# Side-chain preferences of a nanobody directed at an HPt domain

The nanobody covered a largely helical surface of its target, an HPt domain-containing protein from Planctomycetota. A hydrophobic strip ran between acidic residues, beside a helical stretch bearing histidine, lysine and glycine.

Target sequence: MNAKSDMSKLSSEQRQRFASAIERVGDDEDILIVLAEMASEDAPVLMKKLEGEISNGFFDAAAQTAHALKGLLSTFETGEPVEGLQSLIDSARQGDEKETTQLFNSLKPELLNLVDLVSQLP

Starting nanobody sequence: DVQLVESGGGLVQPGGSLRLSCAASGRTSSIFLEGWFRQAPGKEREFIGAINVASGTTYYALSEYGRFTISRDNSKNTLYLQMNSLRPEDTAVYYCAAAAWLNGDDANFEIYWGQGTLVTVSS

Modelled complex:
Amino acid sequence: MNAKSDMSKLSSEQRQRFASAIERVGDDEDILIVLAEMASEDAPVLMKKLEGEISNGFFDAAAQTAHALKGLLSTFETGEPVEGLQSLIDSARQGDEKETTQLFNSLKPELLNLVDLVSQLP
Amino acid sequence: DVQLVESGGGLVQPGGSLRLSCAASGRTSSIFLEGWFRQAPGKEREFIGAINVASGTTYYALSEYGRFTISRDNSKNTLYLQMNSLRPEDTAVYYCAAAAWLNGDDANFEIYWGQGTLVTVSS
Repeated sequence: MNAKSDMSKLSSEQRQRFASAIERVGDDEDILIVLAEMASEDAPVLMKKLEGEISNGFFDAAAQTAHALKGLLSTFETGEPVEGLQSLIDSARQGDEKETTQLFNSLKPELLNLVDLVSQLP
Repeated sequence: DVQLVESGGGLVQPGGSLRLSCAASGRTSSIFLEGWFRQAPGKEREFIGAINVASGTTYYALSEYGRFTISRDNSKNTLYLQMNSLRPEDTAVYYCAAAAWLNGDDANFEIYWGQGTLVTVSS
């Protein structure tokens, strides 16, 4: 607790948006906030790495990076865009350059929006 | 399942130091985040900090500026809390907690808690 005595709390809008995530952590907002901080630090790095791996044709590496990103974000969202990362993983494992690139380009804006929402958690 | 056992609590004088340990057993390879909490009598549980098991990155609550240090020995599956410059206000039951993935399902995890270890800071 900091010197202001203002405890971190989610807004009504945040509690509604992340209601499932809150439930998964046993209604412990402190745990969710730590997971959010971890995701906010790691997800942009993984996104940048994933984009580079796809661009350079390193599809086995891309699949591993996408899997890590999916795990990291699945705390906060089990549907799209996180669900779409499984399709990307599968496509990359098959070495399908065109499909993997198309899936990534389609997912990227939604993933960035999710990461932004997660990063706004206190 | 995952089991967590804290140890190292006890009576310590103000200004003293203490190191708590939390030994994990069971499905320890599934643990991805571990942390420390404390609960003083009559107060709500308070987050102290956590560590990302894979990266070693640590996260601390803002309230205890540099007095507490979290570390983990991954080969022993043991989480540590080093507490320095202890004050009577640090008197609490200290708990470790772990987040672990369920059965290869990357979208699901559970939180496991230890039983707690009592730290008393008093002359």

Residues were numbered sequentially along each chain, without an antibody numbering scheme. At the start, the target's strip of I31, V34, L35 and M38 met all three binding loops (CDRs) and part of the framework. Binder R45 formed a salt bridge with target D28, while CDR3 also reached target H67, G71, S74 and T75. All structures and outcomes here were predicted rather than measured. Each design was made from, and compared with, the current lead, initially the starting nanobody.

1. N52V in CDR2 and D106Y in CDR3 together greatly reduced predicted binding. Binder N52 had rested against target M38, and D106 had hydrogen-bonded to target H67 and, through a backbone contact, S74. The variant could not be placed reliably, leaving each edit's share unresolved.

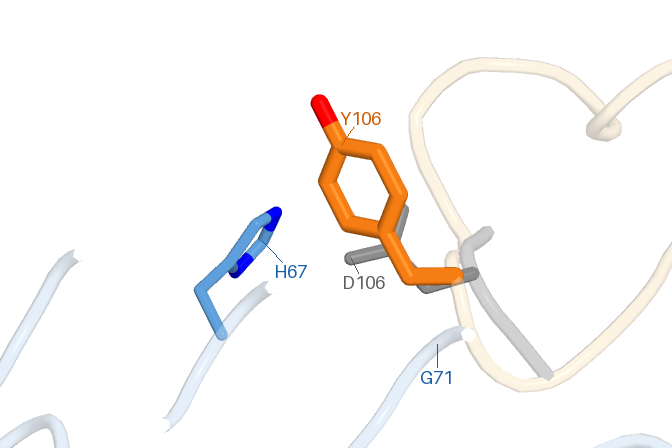
D106Y is shown with the old side chain in gray, the new one in orange, and target H67 and G71 in blue. Dashes in these pictures mark polar contacts in a single prediction; the text follows the consensus of the predictions, so the two can differ.

2. A107F in CDR3 increased predicted affinity, and this design became the current lead. Alanine had only grazed target S74, whereas phenylalanine lay against H67, K70 and G71 and made a backbone hydrogen bond with R24. The ring probably used the space over the glycine, outweighing contacts lost by binder W101 and W113.

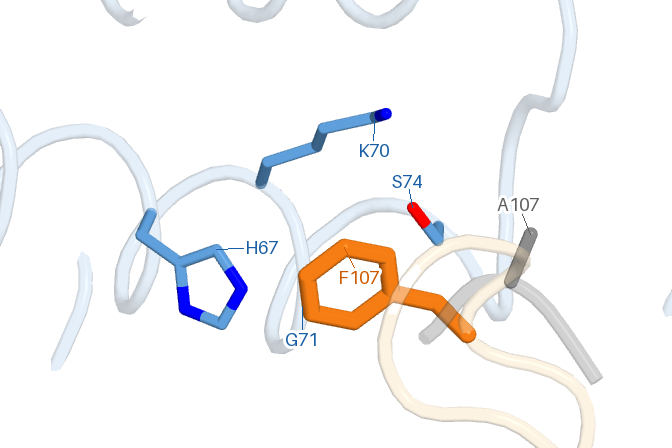
A107F is shown with target H67, K70, G71 and S74.

3. The design combining F32R in CDR1 with T57A in CDR2 scored far below the current lead. Binder F32 had contacted target L35, while T57 scarcely reached E41. No dependable pose emerged. A charge beside the hydrophobic strip was a plausible cause, although the edits were not separated.

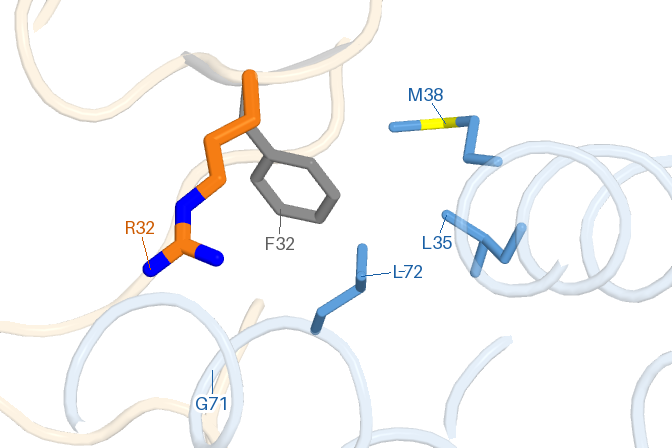
F32R is overlaid on the earlier pose, near target L35, M38, G71 and L72.

4. With F32V alone, predicted affinity decreased sharply. Valine gave up the contact with target L35 and merely brushed G71. The nanobody shifted, gaining contacts elsewhere but drawing its L33 and Y59 off target V34. Valine was probably too short to replace the ring.

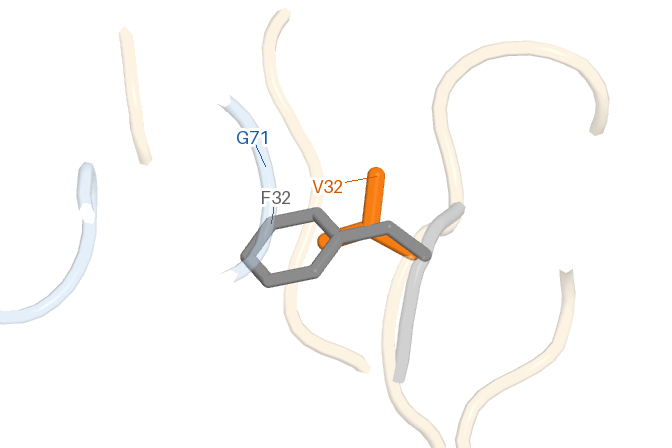
F32V appears near target G71, with the old binder superposed on the new pose.

5. Predicted binding was reduced by Y59K in CDR2 with I111W in CDR3. Lysine replaced tyrosine's hydrogen bond to target E41 with a salt bridge but lost V34; tryptophan kept target I31 but lost V25. The pose moved, and binder R45 parted from target D28. New polar contacts apparently did not compensate.

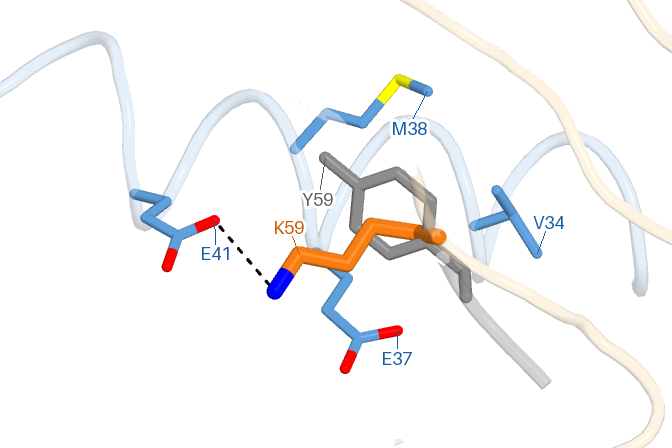
Y59K is shown with target V34, E37, M38 and E41.

6. N52V by itself scored far below the current lead. Valine touched target M38 as asparagine had, although binder L33 lost its contact with that methionine. This small difference did not readily explain so large a decline.

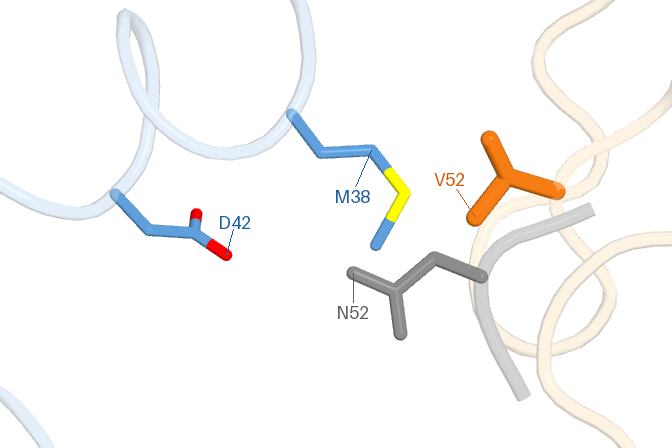
N52V appears beside target M38 and D42.

7. Pairing N52E with I111L greatly decreased predicted affinity. Binder N52 had met target M38, and I111 had met V25 and I31, but the variant had no reliable pose for comparison. Design 6 made the loss of asparagine a suspect, without clearing the leucine.

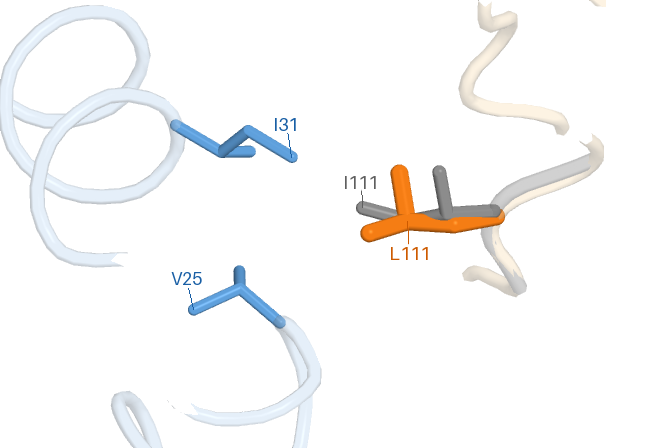
I111L is overlaid on the earlier pose, beside target V25 and I31.

8. Y59M reduced predicted binding. Methionine preserved packing against target E37 and M38 but lost both the V34 contact and the hydrogen bond to E41, and other contacts rearranged. Tyrosine seemed to suit this boundary between nonpolar and acidic surface by offering both a ring and a hydroxyl.

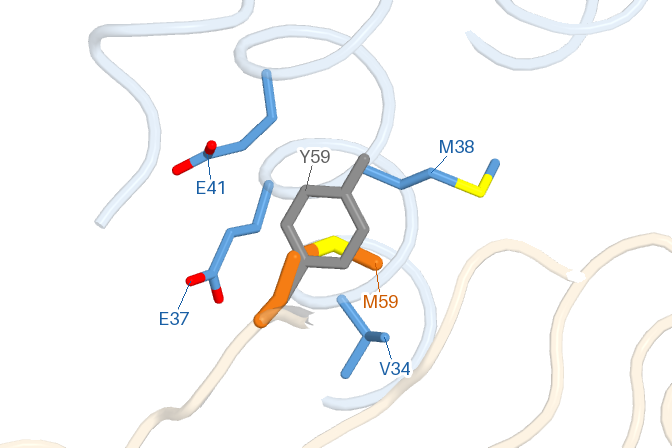
Y59M appears with target V34, E37, M38 and E41, the old binder superposed on the new pose.

9. The F32W design scored below the current lead. Tryptophan retained target L35 and added M38, but the nanobody moved and its L33 lost target V34 and L35. Taken with the heavier penalty for valine, this suggested a preference for a ring of phenylalanine's size.

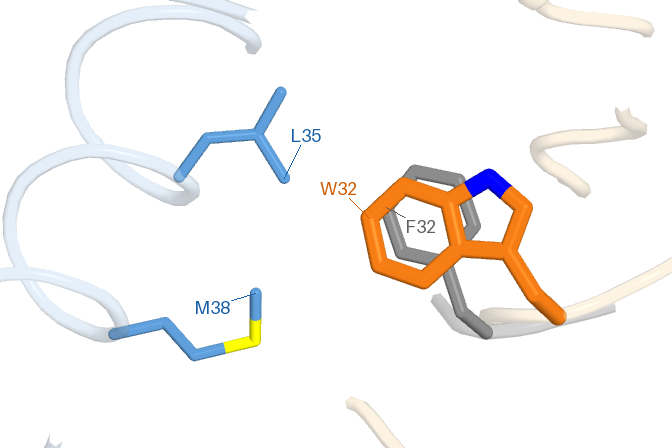
F32W is shown with target L35 and M38.

10. Predicted affinity decreased steeply with A50V in CDR2. Alanine had made only glancing contact with target V34, and the valine variant could not be positioned with confidence. Branching close to the backbone may have been poorly tolerated, though no contacts were available to support this.

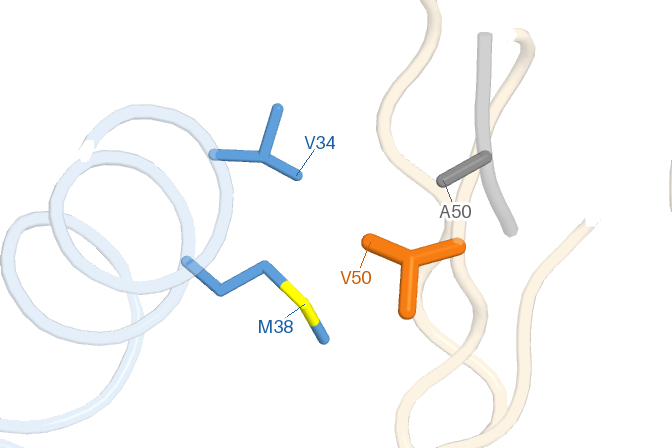
A50V appears near target V34 and M38.

11. T57K in CDR2 and G104R in CDR3 improved predicted binding, and both were carried forward. Where threonine had hardly reached target E41, lysine lay against it and formed a salt bridge. Arginine, like the glycine before it, only skimmed target H67, and binder F109 lost a contact with target R24. The charge pair was the likelier explanation, but neither edit was tested alone.

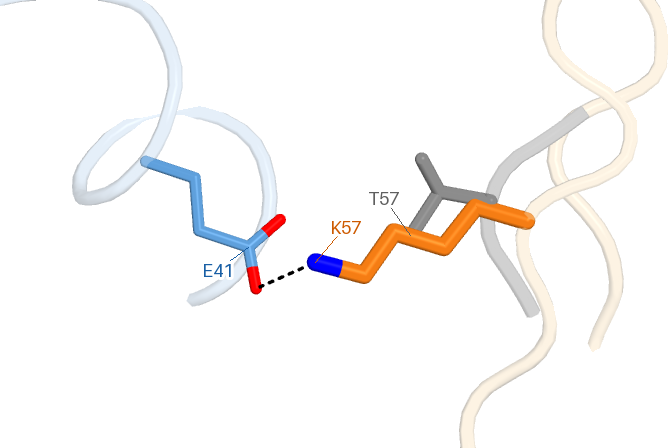
T57K is shown with target E41.

12. K57H combined with the CDR3 edit F109Q scored far below the current lead. Histidine made a hydrogen bond to target E41 in place of the salt bridge. Glutamine exchanged packing against target V25 and T75 for a hydrogen bond to T75, and the pose shifted. Losing the charge pair, the nonpolar cover or both could have been responsible.

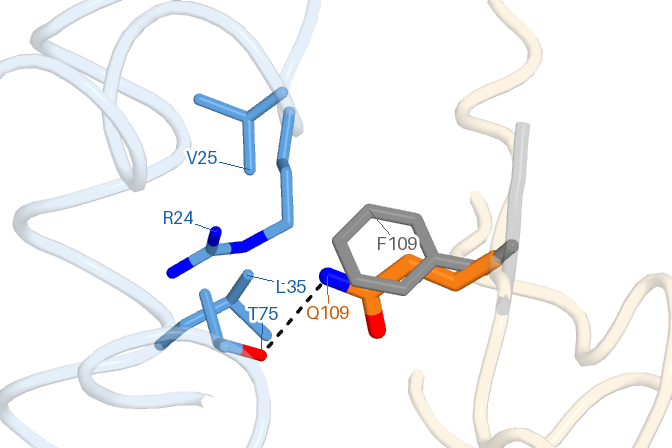
F109Q appears among target R24, V25, L35 and T75.

13. The reversion F107A greatly reduced predicted binding. Phenylalanine had spanned target H67, K70, G71 and S74, whereas alanine reached only G71. This single edit supported the inference that broad coverage of that helix mattered.

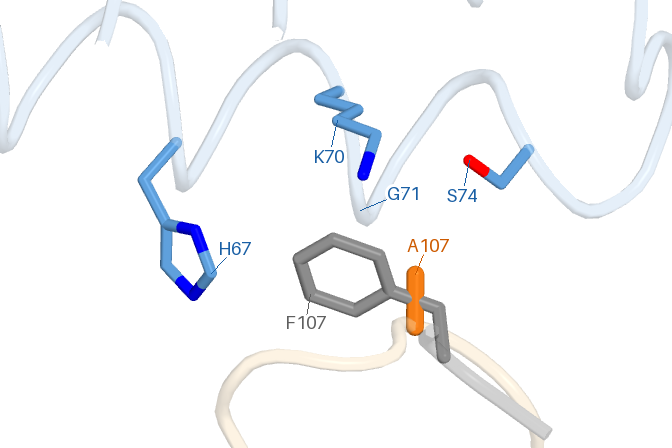
F107A is shown with target H67, K70, G71 and S74.

14. Y59H decreased predicted affinity. Histidine kept target E37 and M38 but lost V34 and the hydrogen bond to E41, so a smaller aromatic ring appeared insufficient. Lysine, methionine and histidine had all failed to maintain tyrosine's contact with V34.

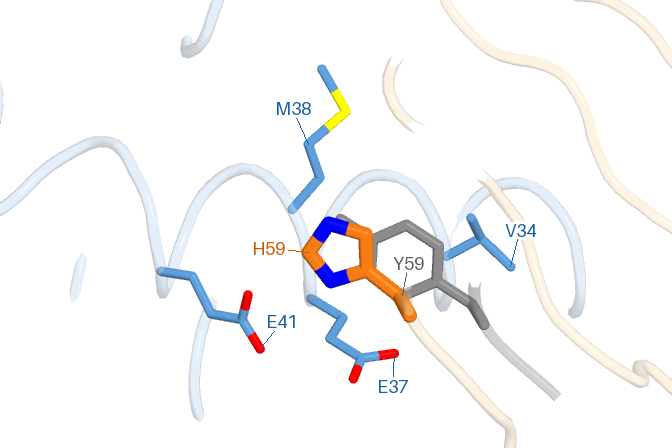
Y59H appears beside target V34, E37, M38 and E41.

15. With A50F and R104K, the design scored below the current lead. Phenylalanine extended alanine's faint contact into packing against target V34, E37 and M38, while lysine lost arginine's marginal contact with H67. Despite new salt bridges elsewhere, binder L33 and Y59 lost target V34, suggesting that the ring fitted at its neighbours' expense.

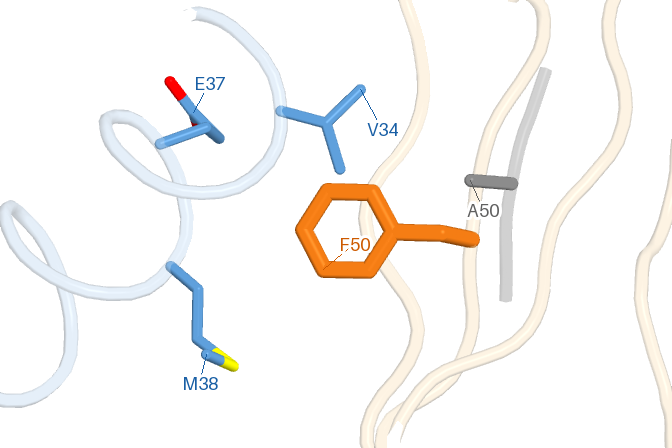
A50F is shown with target V34, E37 and M38.

16. Predicted affinity increased with N103P and N108R in CDR3, making this design the current lead. Neither position consistently touched the target before or after, and binder F107 lost target S74, so the contacts did not explain the gain. Proline may have stiffened the loop, or arginine may have complemented the target's net negative charge.

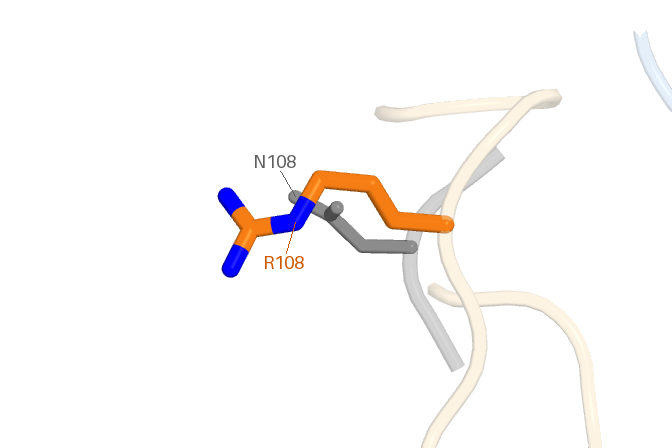
N108R is shown with no target residue close enough to draw.

17. F107A, repeated in this background, again caused a large decrease in predicted affinity. The ring had covered target H67, K70 and G71, while alanine retained only K70. Binder W101 regained target G71, apparently without making up the difference.

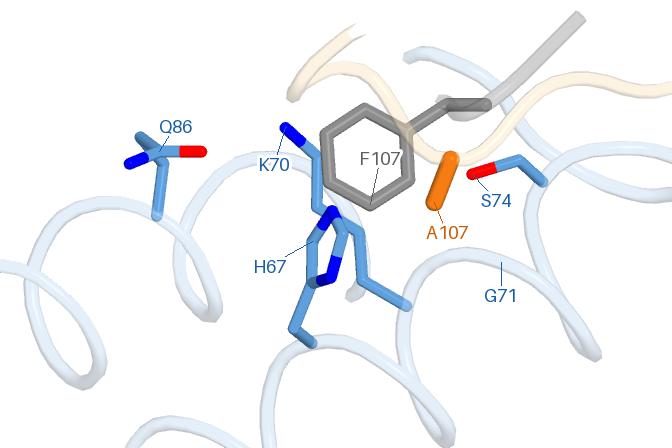
F107A appears with target H67, K70, G71, S74 and Q86.

Design 16 was the best overall, carrying T57K, N103P, G104R, A107F and N108R. It scored far above the starting nanobody, and its interface was predicted with confidence.

Final nanobody sequence: DVQLVESGGGLVQPGGSLRLSCAASGRTSSIFLEGWFRQAPGKEREFIGAINVASGKTYYALSEYGRFTISRDNSKNTLYLQMNSLRPEDTAVYYCAAAAWLPRDDFRFEIYWGQGTLVTVSS

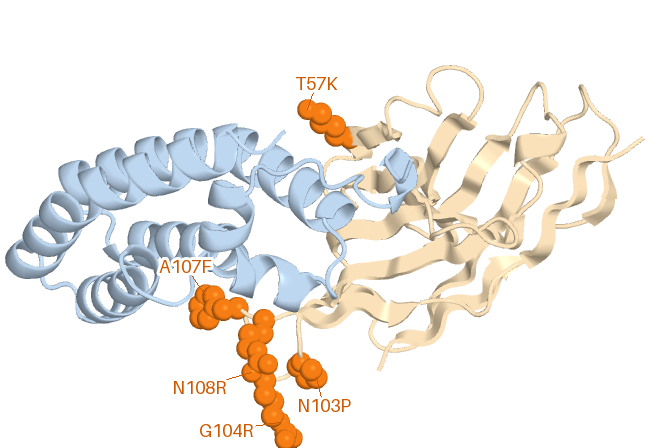
The final complex is shown with the target in pale blue, the binder in pale orange, and side chains differing from the start as orange spheres.

Overall, the predictions favored nonpolar coverage of the target's hydrophobic strip, with polar partners at its edges. Binder F32, L33, F37, F47, F109 and I111 covered the strip, while the positively charged R45 and K57 paired with target D28 and E41. Binder D106 hydrogen-bonded to target H67. Single edits gave the clearest support to phenylalanine at binder position 107 over target H67, K70 and G71, phenylalanine at 32 against target L35, and tyrosine at 59 linking target V34 and M38 to E41. The predictions also favored keeping binder A50 small and N52 as asparagine, for less evident reasons. They disfavored removing the ring at 107, shrinking or enlarging it at 32, and replacing the tyrosine at 59, as well as designs that gained new contacts while pulling binder L33 away from target V34.